# Minibinder contacts on a bS18 alanine N-acetyltransferase

A phenylalanine sits on a β-strand of the [ribosomal protein bS18]-alanine N-acetyltransferase from Gemmatimonadota, offering a nonpolar surface amid glutamates and arginines. This enzyme is the target of a 94-residue minibinder. All structures and binding effects described here are computed, not measured.

Target sequence: MTVIVRPAIDADIESVALIEQSSFSDPWPRPGFEPLVRAPRCMFIVAEEAPSEGVAGYSVARWVEDEAELLNIAVADEQRGKGIGGVMLDHVVRGLEERGIRHIFLEVRDSNTAARELYRSRGFRELSRRAGYYQRPTEDAIVLAWRRGG

Starting binder: MNFGFFGSEDWGEEFWDGEFFNGGFSKEQLEILFRYAVLRYFLFLEEQIMYYEEFKKMSPEEQEKYEKEAEEQFKKKVKYHIKEIEKVYEALQR

Predicted starting complex, target first:
């Protein structure tokens, strides 16, 4: 099984929107993704499971100067448990680091223990907590940061 | 985008109710949090430019429908980001 990570293209948007809808209680709508394909200071990537499956996951990160936020990372329901999230996260972190990024920030639901463990395994550490940040259901967000050089 | 016109659904304006700052953050942690708050505001402003380009593609009828809601949403989000930045800045002054 080979997972290929590449920049997103217009043709991917339908698949990305479907993954988003199945992954989050408050999904971005399709128009939220369309401008990102060519946006400056944006890494919008997809993961494909070759040769037959199409888009298995996507991620979006954006930055200004040397500070970045990982906005979204999601894997299609049927593709979970295969390490695709880790492959995408490794690609994003390496790509941002090569661009001179010093901090990568993200926010994750307190209850999402799998995602939190993945982030921690890649060097993200808890920076703060936002009480009641998420809705439907109401839940704290954990703010994590990755720092260049650890 | 996470907080833009198209899909901003998980807004928690009350998440900076002082809980984070009552926990004894180090000055270094607060400096990092300040950088993050500023980053989020810049990213929000860039999203507004992208949404404006999409707005310009709408028919006049669609534009009129969105105009008041867009203005109120923009003001609300600006207030949110300013509050976030101010809270961290004030904590740094202590």
């Amino acid at each position: 099984m080979t997972v290929i990570v590449r920049p997103a293209i217009d043709a991917d948007i339908e698949s990305v929107a479907l993954i988003e809808q199945s992954s989050f209680s408050d999904p971005w709508p399709r128009p939220g993704f369309e401008p990102l394909v060519r946006a400056p200071r944006c890494m919008f990537i997809v993961a494909e499971e070759a040769p037959s499956e199409g888009v298995a996951g996507y991620s979006v990160a954006r930055w200004v100067e040397d500070e970045a936020e990982l906005l979204n990372i999601a894997v299609a329901d049927e593709q979970r448990g295969k390490g695709i999230g880790g492959v995408m996260l490794d690609h994003v972190v390496r790509g941002l680091e090569e661009r001179g990024i010093r901090h990568i920030f993200l926010e994750v639901r307190d209850s999402n223990t799998a995602a939190r463990e993945l982030y921690r395994s890649r060097g993200f550490r808890e920076l703060s907590r936002r009480a009641g940040y998420y809705q439907r259901p109401t839940e704290d967000a954990i703010v994590l940061a990755w720092r260049r050089g650890g | 985008m996470n907080f833009g016109f198209f899909g901003s659904e998980d807004w928690g304006e009350e998440f900076w109710d002082g809980e984070f700052f009552n926990g004894g953050f180090s000055k270094e942690q607060l400096e990092i949090l300040f950088r993050y708050a500023v980053l989020r505001y810049f990213l929000f402003l860039e999203e507004q430019i992208m949404y404006y380009e999409e707005f310009k593609k709408m028919s006049p009828e669609e534009q009129e429908k969105y105009e008041k809601e867009a203005e109120e949403q923009f003001k609300k989000k600006v207030k949110y980001h300013i509050k976030e930045i101010e809270k961290v800045y004030e904590a740094l002054q202590r």

The phenylalanine is target Phe105, and the binder's second helix lies across it. Each variant is compared with the parent sequence, meaning the best design up to that point.

## Helices 1 and 2 of the binder

D10M/G12R likely favors complex formation. In helix 1, Asp10 only grazes target Asp26 and Gln135, and Gly12 grazes Tyr133. With the binder repositioned, Met10 has no lasting contact, while Arg12 forms a salt bridge with target Glu20 and rests against Phe24, Asp26 and Trp28. These additions may outweigh the loss of binder Glu9's salt bridge to target Arg136, although neither mutation is tested alone. Both are carried forward.

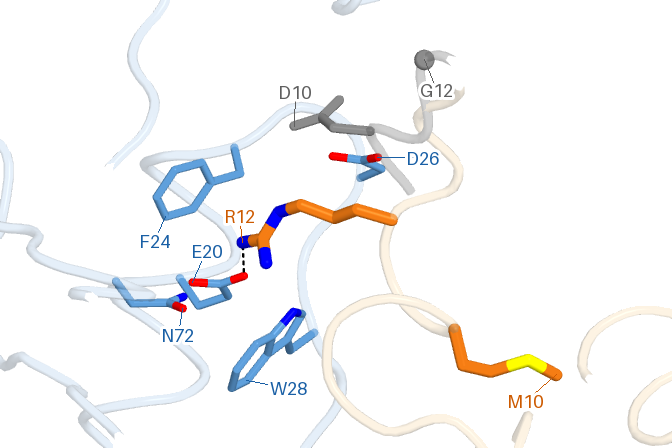
D10M/G12R near target Glu20, Phe24, Asp26 and Trp28, with the old binder overlaid on the new pose, old side chains in gray, new ones in orange and target residues in blue. Only one of the repeated predictions is pictured each time, with dashes for its possible hydrogen bonds; some don't hold up in repeat predictions, and the text doesn't count them.

For Y36I, predicted binding goes down sharply. Tyr36, in helix 2, lies against target Phe105, Glu107 and Val143 and hydrogen-bonds to Glu107. The isoleucine variant yields no reliable model of the complex. A short, branched side chain presumably cannot supply the ring's reach or its polar tip, and Tyr36 stays.

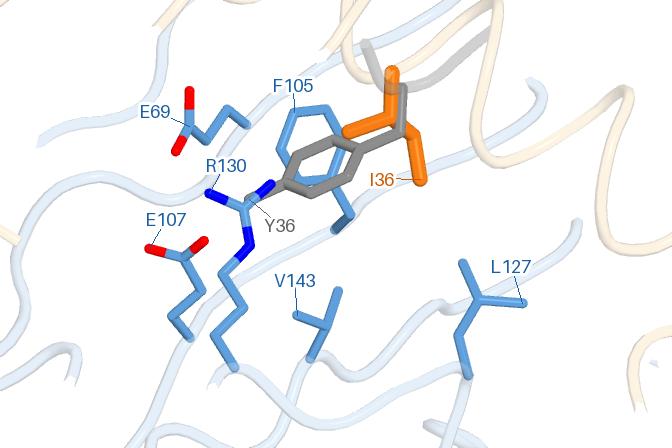
Y36I with target Glu69, Phe105, Glu107 and Val143.

R40Q is predicted to improve binding. Arg40, one helical turn further on, forms a salt bridge with target Glu107 but also sits near the like charge of Arg130. Gln40 hydrogen-bonds to both Glu69 and Glu107, suggesting that a neutral amide can serve the acids without repelling the arginine. As the binder resettles, its Phe20 meets target Glu126 and Leu127, and its Gln29 bonds to the Leu127 backbone. R40Q joins the parent sequence.

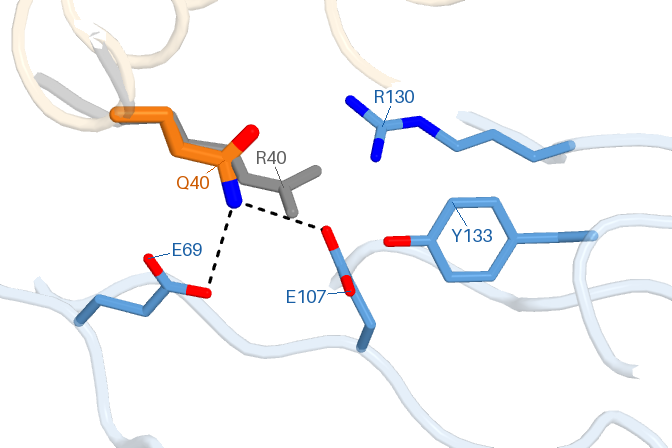
R40Q with target Glu69, Glu107, Arg130 and Tyr133.

## Helix 2 and the target's charged residues

The predicted binding outlook for E46A is negative. Binder Glu46 forms salt bridges with target Arg41 and Arg62, whereas alanine only brushes Arg62. Leaving this basic patch without its acidic partner probably explains the decline, and the mutation is dropped.

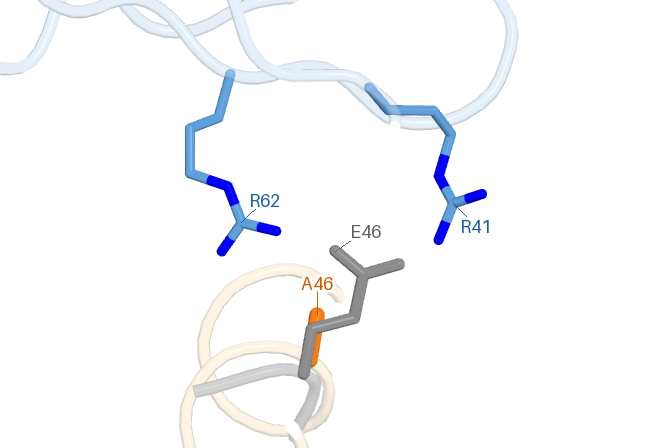
E46A with target Arg41 and Arg62.

Y36R, as modeled, appears to impair binding to the target. Arginine keeps the tyrosine's contacts with target Phe105 and Val143 and replaces its hydrogen bond with salt bridges to Glu69 and Glu107. It also brings a positive charge near Arg130, and the binder moves, losing the Phe20 and Gln29 contacts around target Leu127. Its length may explain why it fares less badly than isoleucine, but the neutral ring is retained.

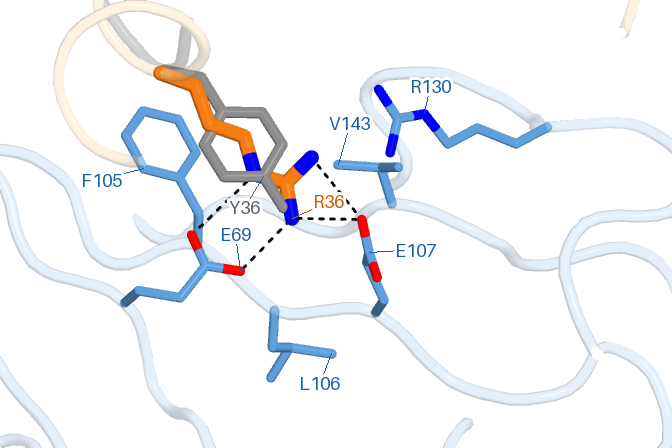
Y36R with target Glu69, Phe105, Glu107, Arg130 and Val143.

N22H/E46A likely disfavors complex formation. Binder position 22, in a loop, has no persistent contact as either asparagine or histidine, while Ala46 again gives up the salt bridges to target Arg41 and Arg62. Since E46A alone is also unfavorable, it is the probable cause. Neither mutation is kept.

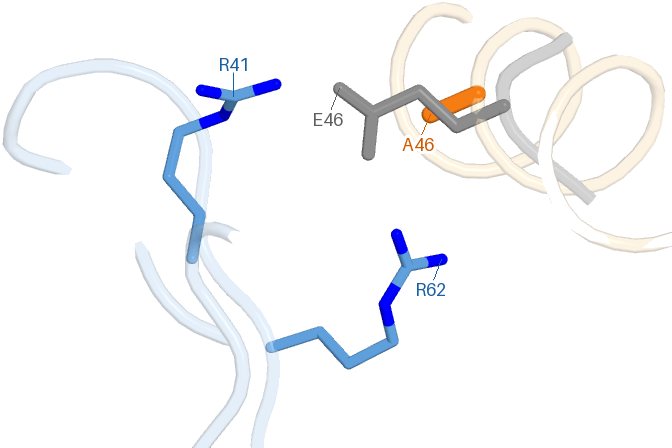
The E46A mutation of N22H/E46A, with target Arg41 and Arg62.

## Helix 1 and the Leu127 patch

With F15T/L33S, predicted binding goes down. Position 15 in helix 1 is marginal, with phenylalanine skimming target Arg125 and threonine skimming Ala131. Leu33 in helix 2 nestles against target Leu127, which the small, polar serine hardly reaches, and the Phe20 and Gln29 contacts there also disappear. Lost nonpolar cover is a plausible cause, though the two mutations are not separated. The parent sequence stands.

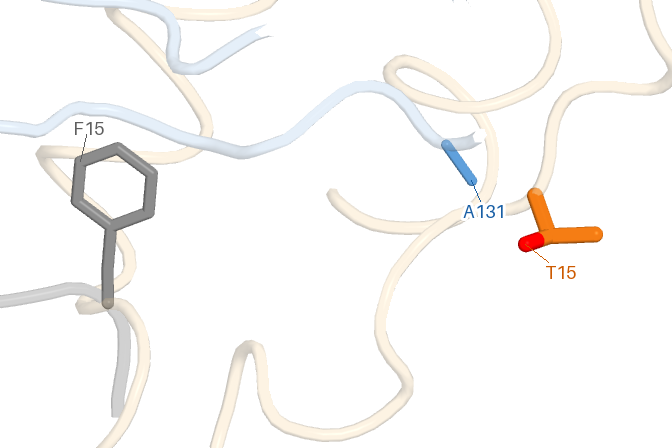
The F15T mutation of F15T/L33S near target Ala131, with the old binder overlaid on the new pose.

E13P has essentially no predicted effect on binding. Neither glutamate nor proline at this helix 1 position holds a contact with the target. The binder shifts slightly in its contacts, with Tyr36 gaining a hydrogen bond to target Glu69 and Phe20 leaving Glu126. Proline often disrupts helices, yet it seems tolerated here. It offers no advantage and is not adopted.

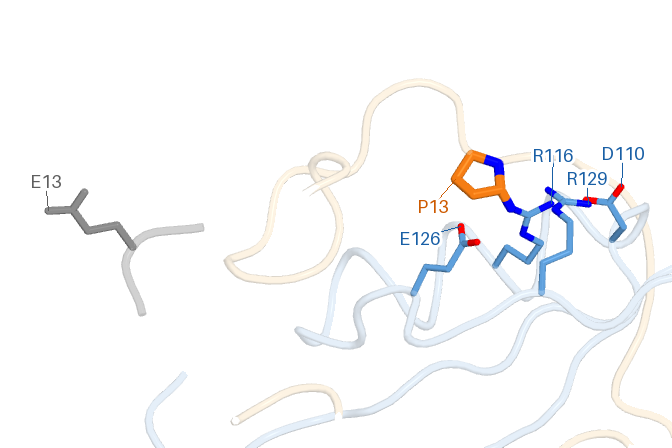
E13P with target Asp110, Arg116, Glu126 and Arg129, the old binder overlaid on the new pose.

## Helix 2 from Glu69 to Pro35

For Q40R/Y51L, the computed binding outlook is negative. Restoring Arg40 trades the glutamine's hydrogen bonds for a salt bridge to target Glu107 and a hydrogen bond to Tyr133, and it revives the like-charge approach to Arg130. Tyr51 lies against target Gly32 and Pro35 and bonds to the Gly32 backbone, all of which leucine forfeits. The reversion undoes an earlier gain, so the cost of Y51L itself is uncertain. Both are discarded.

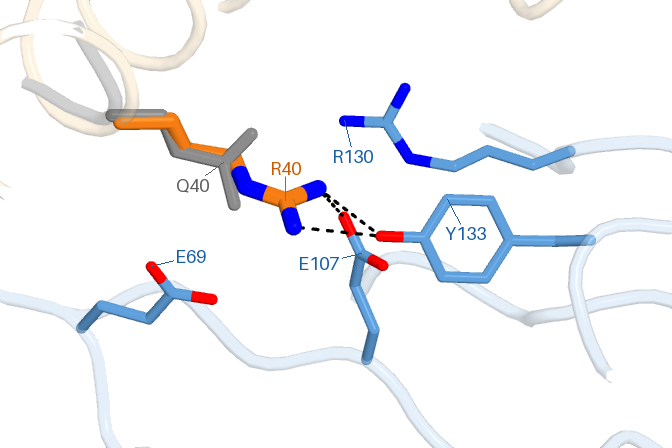
The Q40R mutation of Q40R/Y51L, with target Glu69, Glu107, Arg130 and Tyr133.

In the model, L43W appears to impair binding severely. Binder Leu43 rests against target Arg62. Tryptophan keeps that contact and also reaches Leu71, but the salt bridge from binder Glu46 to Arg62 is lost. The bulky ring may crowd the arginine and disturb this pairing, so added contact need not mean a better fit. Leu43 remains.

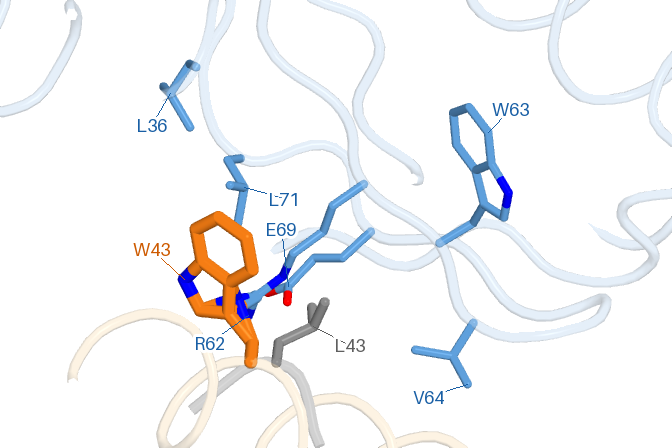
L43W with target Arg62, Val64, Glu69 and Leu71.

Q40F/L43V likely disfavors complex formation by a wide margin. The complex cannot be modeled with confidence, so the new contacts are unknown. Phenylalanine cannot replace Gln40's hydrogen bonds to target Glu69 and Glu107, and valine is shorter than leucine and less suited to a helix. Either could be responsible, and neither is carried forward.

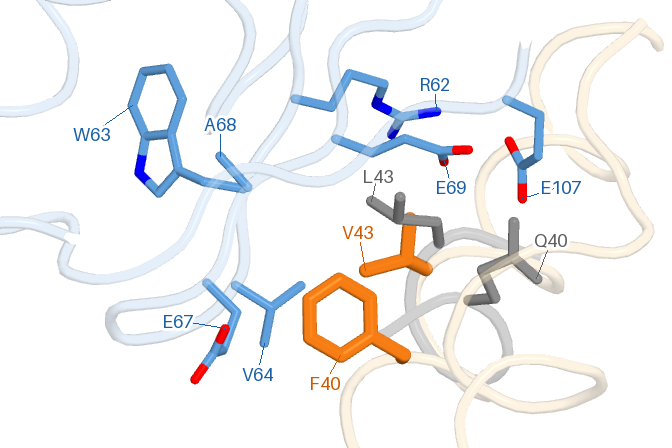
Q40F/L43V with target Arg62, Val64, Glu69 and Glu107.

## Helix 3 and the target segment from Leu127 to Tyr133

On introducing K76M, predicted binding goes down. Lys76, in helix 3, lies along target Tyr133 and hydrogen-bonds to its backbone. Methionine is similar in length but lacks the amino group, and it makes no sustained contact as the binder shifts. The polar tip therefore seems to matter, and lysine is kept.

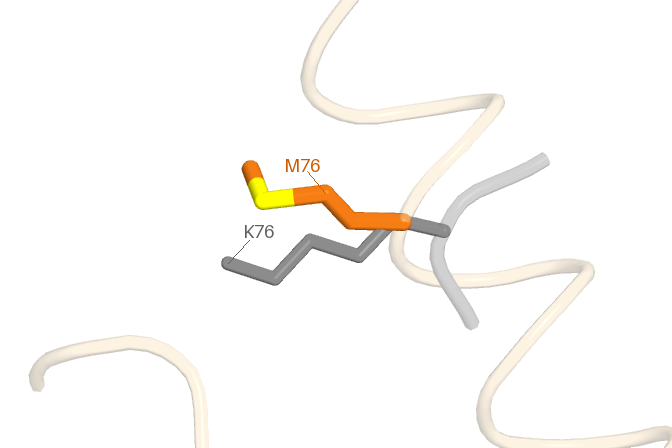
K76M, with the old binder overlaid on the new pose and no target residue near enough to draw.

L33K/E84Q is expected to weaken binding. Lys33 preserves the leucine's contact with target Leu127 and adds hydrogen bonds to that residue's backbone and to Ser128. In helix 3, however, Glu84 has a hydrogen bond to target Ser128 and a salt bridge to Arg130, and Gln84 keeps neither. Losing the charge may outweigh the new bonds, although the pair does not isolate this. The variant is set aside.

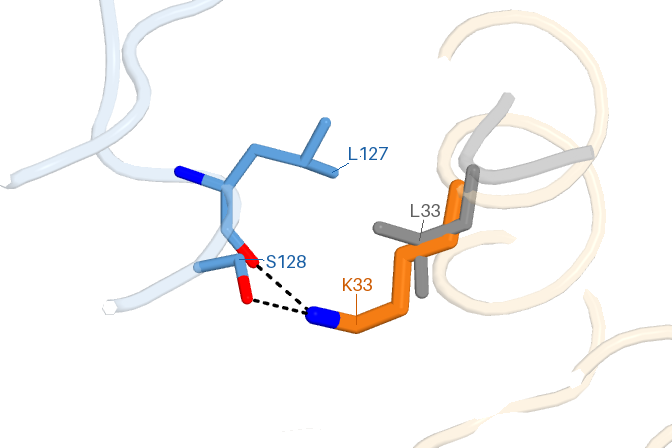
The L33K mutation of L33K/E84Q, with target Leu127 and Ser128.

K76W has a negative predicted binding outlook. Tryptophan loses the lysine's hold on target Tyr133 and finds no stable partner of its own, and the binder again changes position. As with methionine, nonpolar bulk appears to be a poor substitute for a flexible side chain that can bond to the backbone. Lys76 stays.

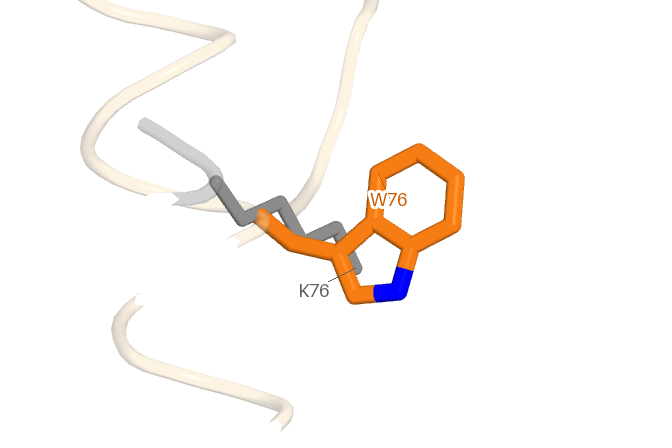
K76W, with the old binder overlaid on the new pose and no target residue within drawing range.

The model of E84A suggests impaired binding to the target. Alanine loses the glutamate's contacts with target Ser128 and Arg130, and the displaced binder also gives up its Phe20 and Gln29 contacts around Leu127. Together with the Gln84 variant, this points to a role for the negative charge. Glu84 is retained.

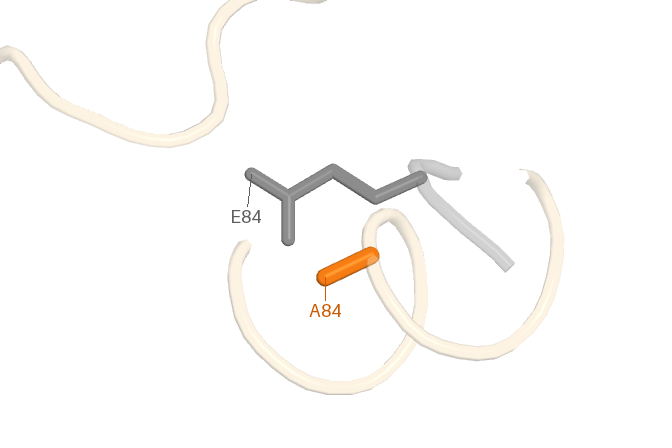
E84A, with the old binder overlaid on the new pose and no target residue close enough to show.

## The interface as a whole

The best design overall is D10M/G12R/R40Q. It is predicted to bind better than the starting sequence, and its interface is modeled with confidence. The contacts first seen for Arg12 do not persist in this model, so the basis of the helix 1 gain remains uncertain.

Final binder: MNFGFFGSEMWREEFWDGEFFNGGFSKEQLEILFRYAVLQYFLFLEEQIMYYEEFKKMSPEEQEKYEKEAEEQFKKKVKYHIKEIEKVYEALQR

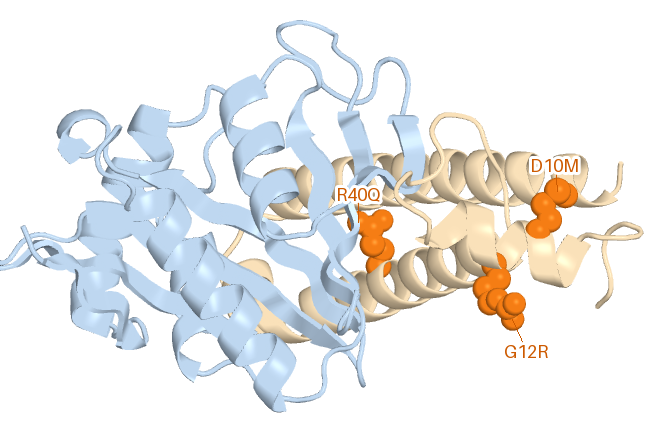
The whole final complex, with the target in pale blue, the binder in pale orange and side chains that differ from the start as orange spheres.

The predictions favor an interface carried by helix 2, where binder Ile32, Tyr36 and Leu39 cover target Phe105 and Leu33 meets Leu127. Beside target Glu69 and Glu107, they favor neutral hydrogen-bonding side chains, tyrosine at 36 and glutamine at 40. Acids suit the target's arginines, with Glu46 facing Arg41 and Arg62 and Glu84 facing Arg130. A leucine-sized residue fits at 43, and lysine at 76 reaches the backbone of target Tyr133. Binder Tyr51 covers target Gly32 and Pro35, though it is never varied alone.

The same predictions argue against arginine at 36 or 40, close to target Arg130, and against neutralizing Glu46 or Glu84 or making position 76 nonpolar. The largest computed penalties come from a short aliphatic residue at 36, a bulky ring at 43, and the pairing of phenylalanine at 40 with valine at 43.